Side-chain replacements in an antibody Fv against a recombinase

The target is a recombinase from Actinomycetes, possibly just one domain of it: MININPKMLPRLDEIEVDLLARRARAEAEGWLGEIEGIDLTLIFLRQKRDQTRRLARVAPIHLGMPGMPTPGEA

The starting design is an antibody Fv: VH: EVQLVESGGGLVQPGGSLRLSCVASGLTISNSAMSWVRQAPGKGLEWVSAIAGPGGITYYSDSVKGRFTISRDSSMNTLYLQMDSLRVEDTAVYFCARMVEYQLGPGLTLPSYIVYWGQGTLVTVSS VL: QSVVTQPPSVSAAPGQKVTISCSGGSFLIELMDVSWYQQLPGTAPKLLIYDNDERASGIPDRFSGSKSGTSATLDITGLQTGDEADYYCGTYDLLHRAGVFGGGTKLTVL

A model of the two together, with the target as the first chain:
């Protein structure tokens, strides 16, 4: 099971941007093995983001922020 | 109640070959993601290889790629590591391991963490 | 590749707490889930923690895991002499399709 932390949502977007930039370079250089590794990483990242977004939709707005109180239990 | 028992270790010269075996009980190897992990004397753990997914997709560290072959035999419920072109740097205790898989898509899985470990078998590569 | 970094050693007295860190980058630690393994002297490793903070079956709650940013942490409280062991974190490098262990941390209980 992929572990879920809603605080990761903005970080997952930043990591995706970095992966896409690396992918564009790997395409230009013809590094087929690196493209494959990046594509696996993108699949995993997108699944983790998708699961995190589903959790965030059912939780209070405080869920997943470090140091923030959780007014309900989630 | 899961047991993994490795065998086939021993002393071998550089350039030689060995085949390690891992017999499982309490799990079915053909349905399980499996891995080999090694530990050189006095050193840390090093991941070596894995076999996972319904198609038996194999994975290798760069240090062994092209020299080692992981496989499994459902009729014998046994995991193998064929080690060719052995080097002194391959000297280690080799552990058989059962992994959990991430499911990334249809027919696409990825090894994750190790849930069960065998007790290991020693391979010594020396002239 | 290298690396996932752990301190080479830590020590504390019985009853005290230690913290073992496992540091890497965005792809090895921040994105991926971290596991922890205990290797008692002369034995095979065993799983302590998976999915960053989940205890394996039979592991007492004095062992706990956490992760913040690019650093994962194993906390061991109420130290006992039987906790003296090597501790490894583990992750997976999706870019290179390979498992990765930290370098290991030797815990001495003084």

The site is mostly helical, with a hydrophobic stretch including Ile15, Leu19, Ile38, Leu40 and Phe44, and charges at Arg11, Glu36 and Lys48. Binder residues carry HC (heavy chain) or LC (light chain), and unlabelled residues are the target's. Numbering is sequential along each chain.

Every structure and outcome here is computed, not measured. Each step is compared with the baseline, the best design so far.

What does LC L95Y do in CDR-L3? Prediction: it weakens binding. LC Leu95 rests against Ile38, while the tyrosine variant cannot be placed reliably. A larger ring may fit poorly here.

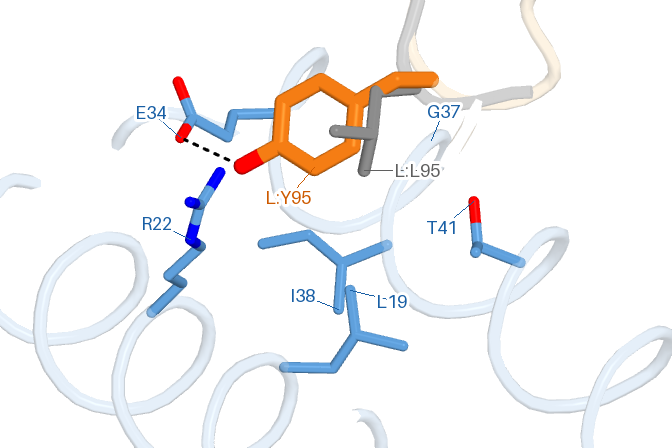
LC L95Y near Gly37, Ile38 and Thr41, with the old side chain gray, the new one orange and target residues blue. Each close-up shows one of several predicted models, with close polar atoms joined by dashes; the text counts only contacts that most of the models share.

How do HC L104S and LC E30Y fare together? Prediction: binding is about the same, so the baseline stays. HC Ser104, like the leucine, touches Phe44 and hydrogen-bonds to Gln47. LC Tyr30 gives up the glutamate's salt bridge with Arg11 but reaches Ile15. The HC backbone gains bonds to Gln47 while LC Leu31 loses its bond to Lys48, so gains and losses may cancel.

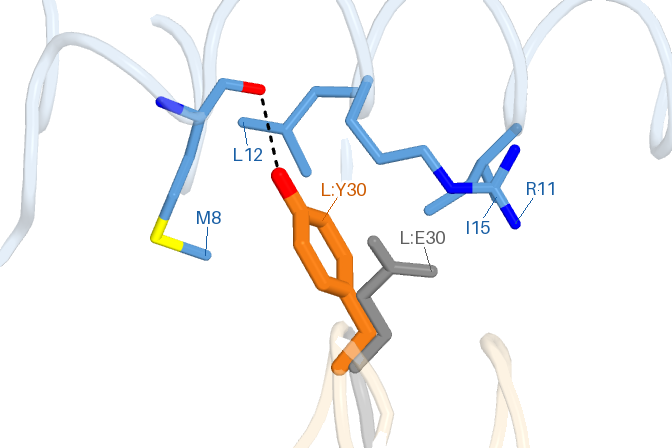
LC E30Y beside Met8, Arg11 and Ile15.

What about HC L104K alone? Prediction: binding weakens, and no dependable pose emerges. The leucine lies against Phe44, a nonpolar surface that probably suits a charged lysine less well.

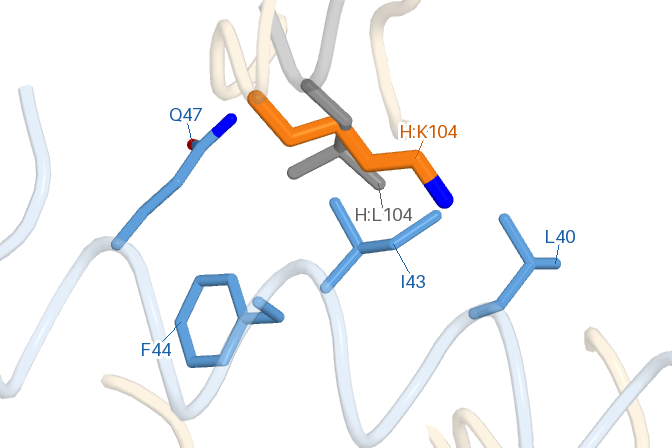
HC L104K, overlaid on the baseline pose, near Phe44 and Gln47.

What happens with LC D33S? Prediction: binding weakens sharply, and the pose is uncertain. LC Asp33 forms a salt bridge with Lys48 and hydrogen-bonds to the Asn3 backbone. Serine cannot balance the lysine's charge, which likely explains the cost.

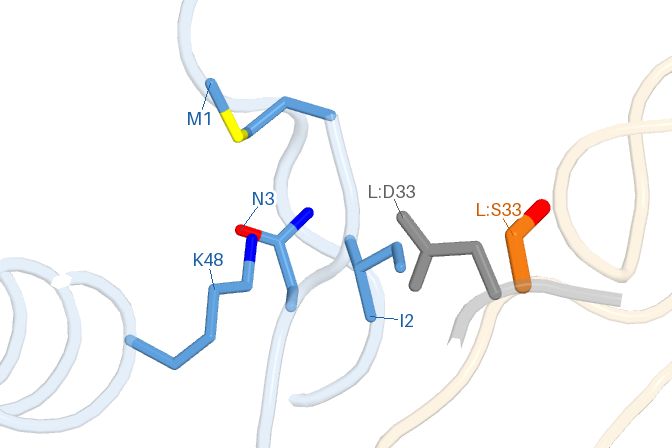
LC D33S beside Asn3 and Lys48.

And HC L104E with LC E30R? Prediction: the pair greatly weakens binding, leaving no reliable pose. In the baseline arrangement, one replacement would put a charge by Phe44, and the other would turn attraction to Arg11 into repulsion. Either could be responsible.

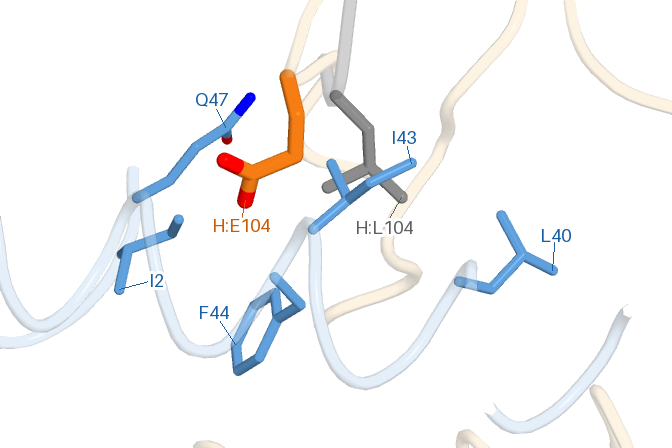
HC L104E, overlaid on the baseline pose, near Ile43, Phe44 and Gln47.

How does HC L108F with LC L94I compare? Prediction: binding is weaker, with the complex unresolved. HC Leu108 only grazes Leu40 and Ile43, whereas LC Leu94 sits against Thr41 and Phe44. Both positions stay hydrophobic, so the trouble may be shape, whether the added ring or isoleucine's branching near the backbone.

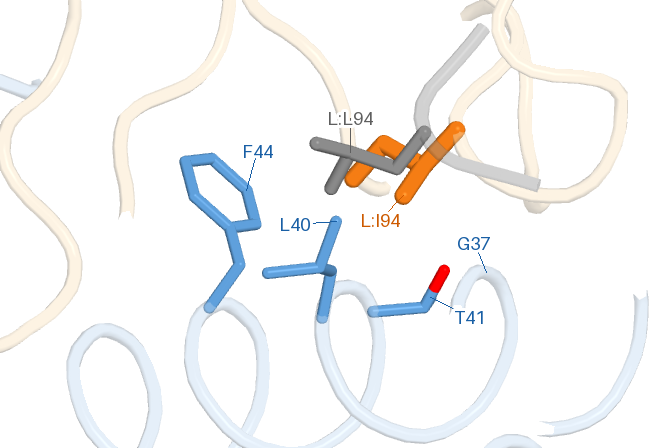
LC L94I near Leu40, Thr41 and Phe44.

What follows from LC F27H? Prediction: binding hardly changes, and the replacement is not kept. The phenylalanine covers Ile15, Leu19 and Arg22, while histidine hydrogen-bonds to Arg11 in a shifted pose. HC Tyr102 leaves Phe44, and HC Asp62 pairs with Arg22. The tie therefore compares different arrangements and does not show that the rings are interchangeable.

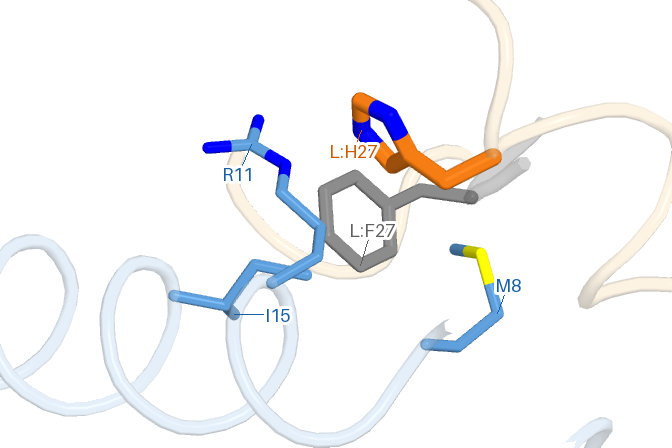
LC F27H near Met8, Arg11 and Ile15, with the old binder overlaid on the new pose.

What do HC N31S and HC L108E do? Prediction: binding stays level, and the baseline stands. Position 31 of HC makes no lasting contact either way, and HC Glu108 lacks the leucine's faint touch on Leu40 and Ile43. That touch apparently contributes little in this baseline.

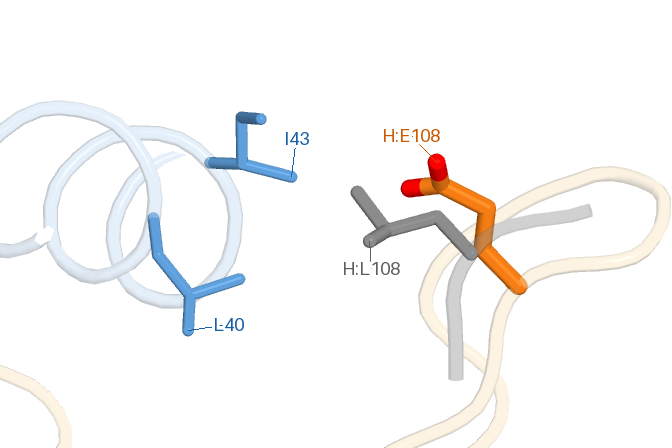
HC L108E near Leu40 and Ile43.

What comes of HC L110V in CDR-H3? Prediction: it strengthens binding and becomes the baseline. The leucine has no persistent contact, but valine settles against Leu40. Its compact, branched shape may help the loop meet this hydrophobic patch.

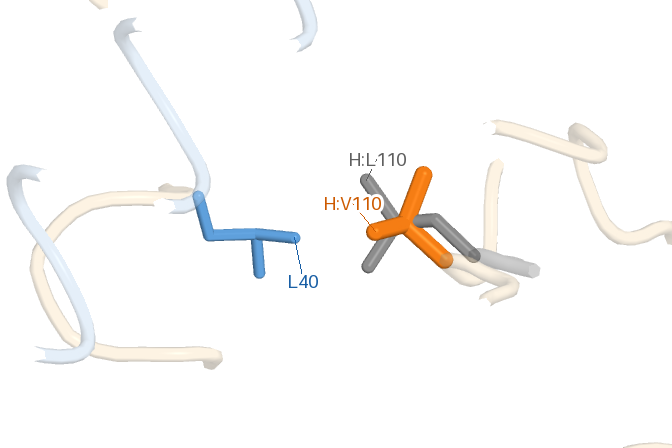
HC L110V beside Leu40.

Now, what of HC P54A with HC L108Y? Prediction: together they weaken binding. Neither proline nor alanine at HC 54 engages the target. HC Leu108 now contacts Leu40 and Ile43, and tyrosine retains only Leu40. That loss may matter, though this step cannot separate it from removing the proline.

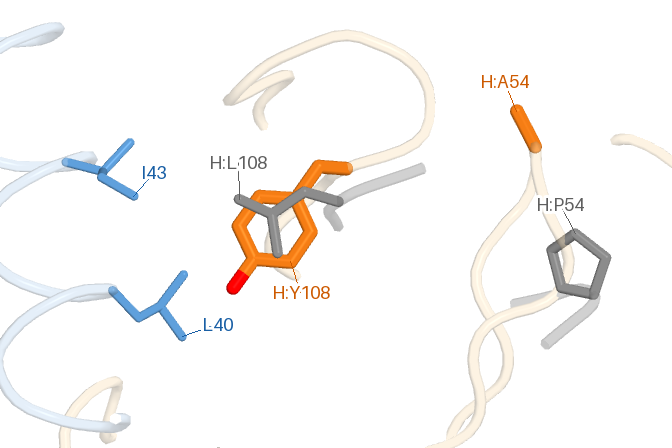
HC L108Y and HC P54A, with Leu40 and Ile43.

What results from LC L94R and LC R97P? Prediction: binding is far weaker, and no trustworthy pose remains. LC Leu94 nestles against Leu40, Thr41 and Phe44, an unlikely home for a charge. LC Arg97 makes a salt bridge with Glu36 and a hydrogen bond to the Gly33 backbone, which proline's side chain cannot supply. Both replacements may contribute.

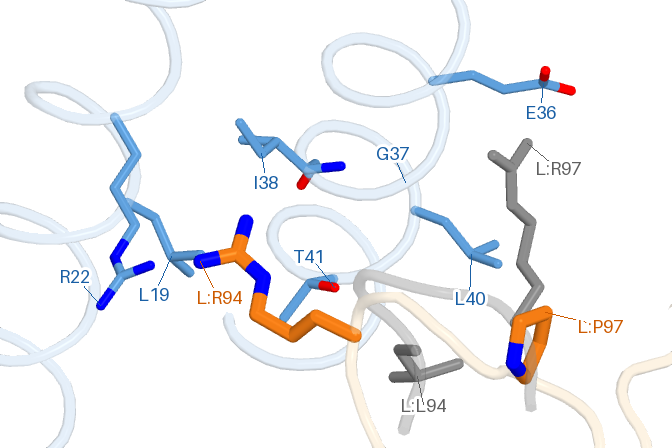
LC L94R and LC R97P, overlaid on the baseline pose, near Glu36, Leu40 and Thr41.

How do HC G105R and HC S112R fare? Prediction: they strengthen binding, and both are carried forward. Neither original residue holds a contact. HC Arg105 merely brushes Ile43 and HC Arg112 has no stable partner, so the contacts do not explain the gain.

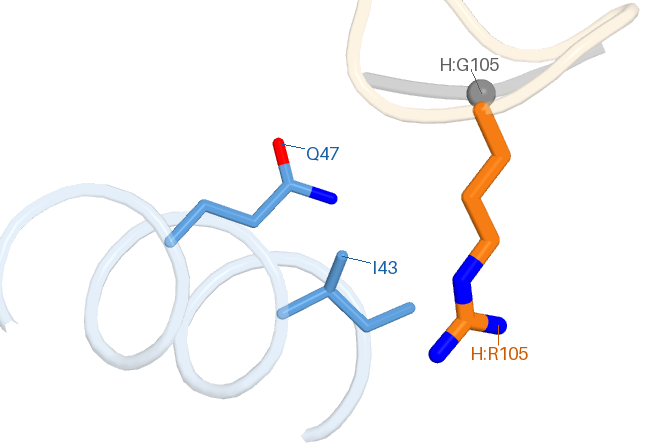
HC G105R near Ile43 and Gln47.

What about LC E30D with LC L95F? Prediction: this combination weakens binding. Aspartate preserves the Arg11 salt bridge and the Ile15 contact. Phenylalanine keeps Ile38 and adds Leu19 and Gly37, but the backbone hydrogen bond from LC 95 to Thr41 disappears. As with tyrosine earlier, a ring may be awkward here, although the shorter acid could share the blame.

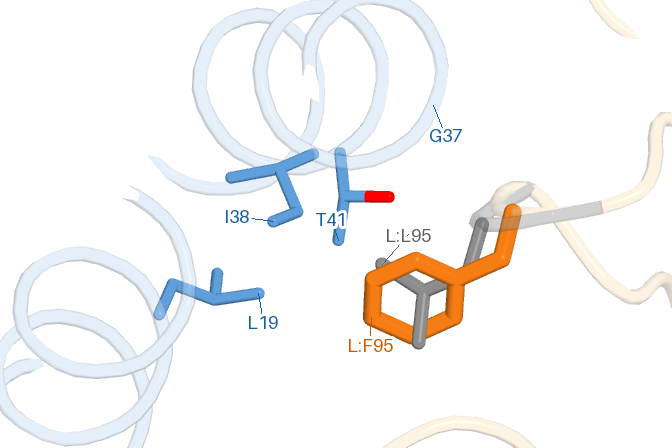
LC L95F among Leu19, Gly37, Ile38 and Thr41.

What do LC F27W and LC L31F bring? Prediction: binding weakens by a wide margin. Tryptophan keeps Ile15 and Leu19 but trades Arg22 for Thr41. LC Phe31 abandons the leucine's contacts with Phe44, Leu45 and Lys48 for Met8, Arg11, Leu12 and Ile15. LC Ser26 and LC Glu30 both lose Ile15, suggesting that the larger side chains together crowd CDR-L1.

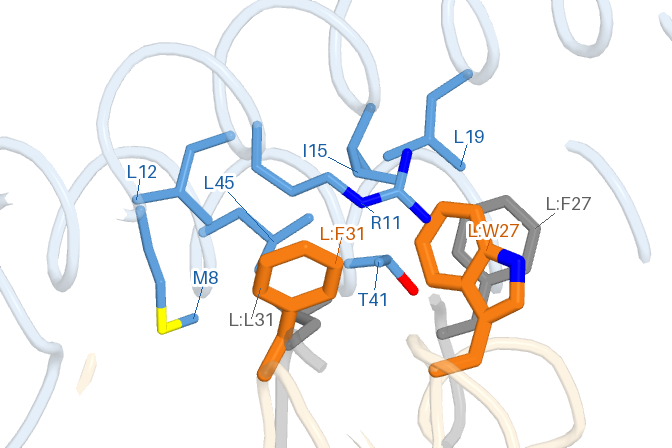
LC L31F and LC F27W near Met8, Arg11, Ile15, Leu19 and Leu45.

And HC L108Y by itself? Prediction: binding weakens. Tyrosine touches Leu40 as leucine does, but HC Val110 loses Leu40 while HC Leu104 gains it. The ring may disturb how the loop gathers around that residue. Since glutamate was tolerated in an earlier baseline, bulk looks more troublesome here than polarity.

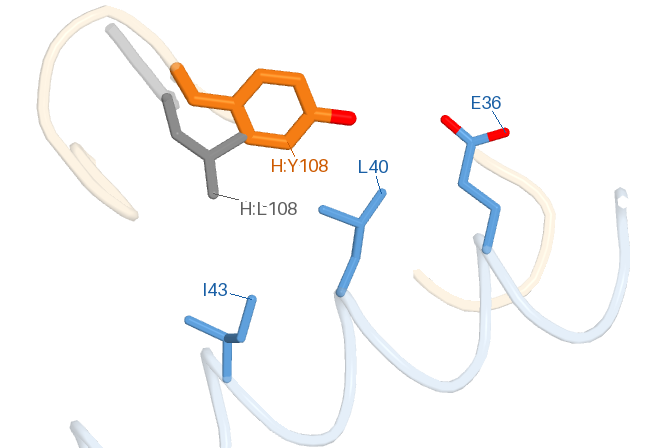
HC L108Y near Glu36, Leu40 and Ile43.

What is the effect of LC S26T with LC Y92F? Prediction: binding strengthens, and the pair joins the baseline. Threonine keeps serine's hydrogen bond to Arg11 and its contact with Ile15, while LC 92 stays off the target. LC Phe27 gains Thr41 and LC Glu30 loses Ile15. The loops may sit more snugly, but neither replacement can be credited alone.

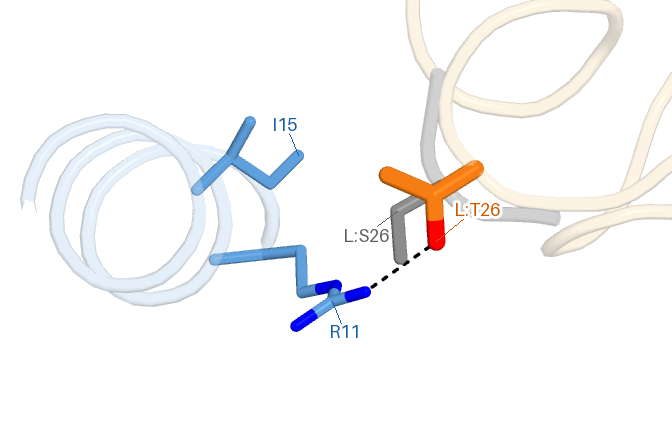
LC S26T beside Arg11 and Ile15.

How do HC L104Q and LC L31A turn out? Prediction: they weaken binding severely, and the pose cannot be trusted. HC Leu104 now spans Leu40, Ile43 and Phe44, and LC Leu31 covers Phe44 and Leu45. Glutamine is polar and alanine short, so the pair probably leaves Phe44 poorly covered. Serine's earlier tolerance at HC 104 cautions against blaming polarity alone.

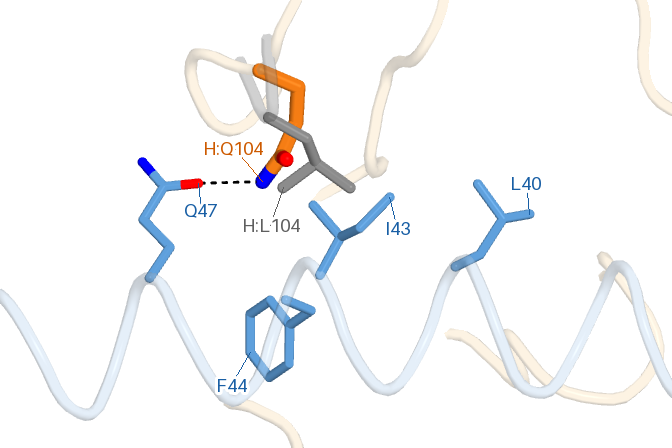
HC L104Q near Leu40, Ile43, Phe44 and Gln47.

The best design combines HC G105R, L110V and S112R with LC S26T and Y92F. It is predicted to bind far more strongly than the start, with a confidently modelled interface: VH: EVQLVESGGGLVQPGGSLRLSCVASGLTISNSAMSWVRQAPGKGLEWVSAIAGPGGITYYSDSVKGRFTISRDSSMNTLYLQMDSLRVEDTAVYFCARMVEYQLRPGLTVPRYIVYWGQGTLVTVSS VL: QSVVTQPPSVSAAPGQKVTISCSGGTFLIELMDVSWYQQLPGTAPKLLIYDNDERASGIPDRFSGSKSGTSATLDITGLQTGDEADYYCGTFDLLHRAGVFGGGTKLTVL

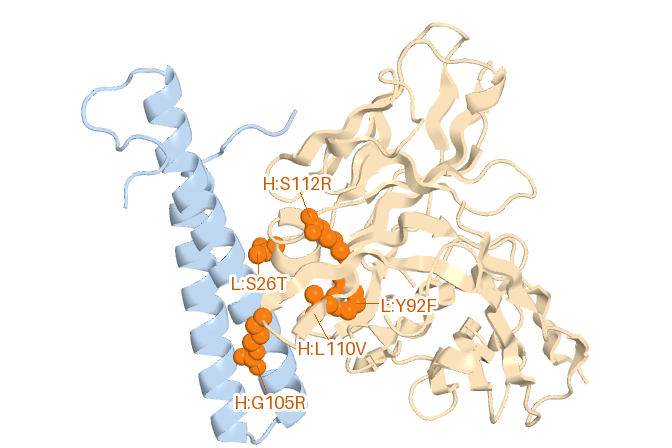
The final complex, with the target pale blue, the binder pale orange and side chains that differ from the start as orange spheres.

What does this target want from a binder? The predictions favor hydrophobic cover around Phe44 and Leu40. HC Tyr102, HC Leu104, LC Leu31, LC Met32 and LC Leu94 gather at Phe44, with HC Leu108 and the compact HC Val110 at Leu40. LC Leu95 meets Ile38, and LC Phe27 lies across Ile15 and Leu19.

Around that core they favor complementary polar groups: above all an acid at LC 33 for Lys48, along with glutamate at LC 30 and a small hydroxyl side chain at LC 26 for Arg11, and arginine at LC 97 for Glu36. The CDR-H3 backbone bonds to Gln47.

They disfavor removing the LC 33 acid, putting charge at HC 104, and placing aromatic rings at LC 95 or HC 108. On the less certain evidence of paired replacements, they also disfavor a positive charge at LC 30, enlarging LC 27 and LC 31 together, and giving up leucine at LC 31 or LC 94.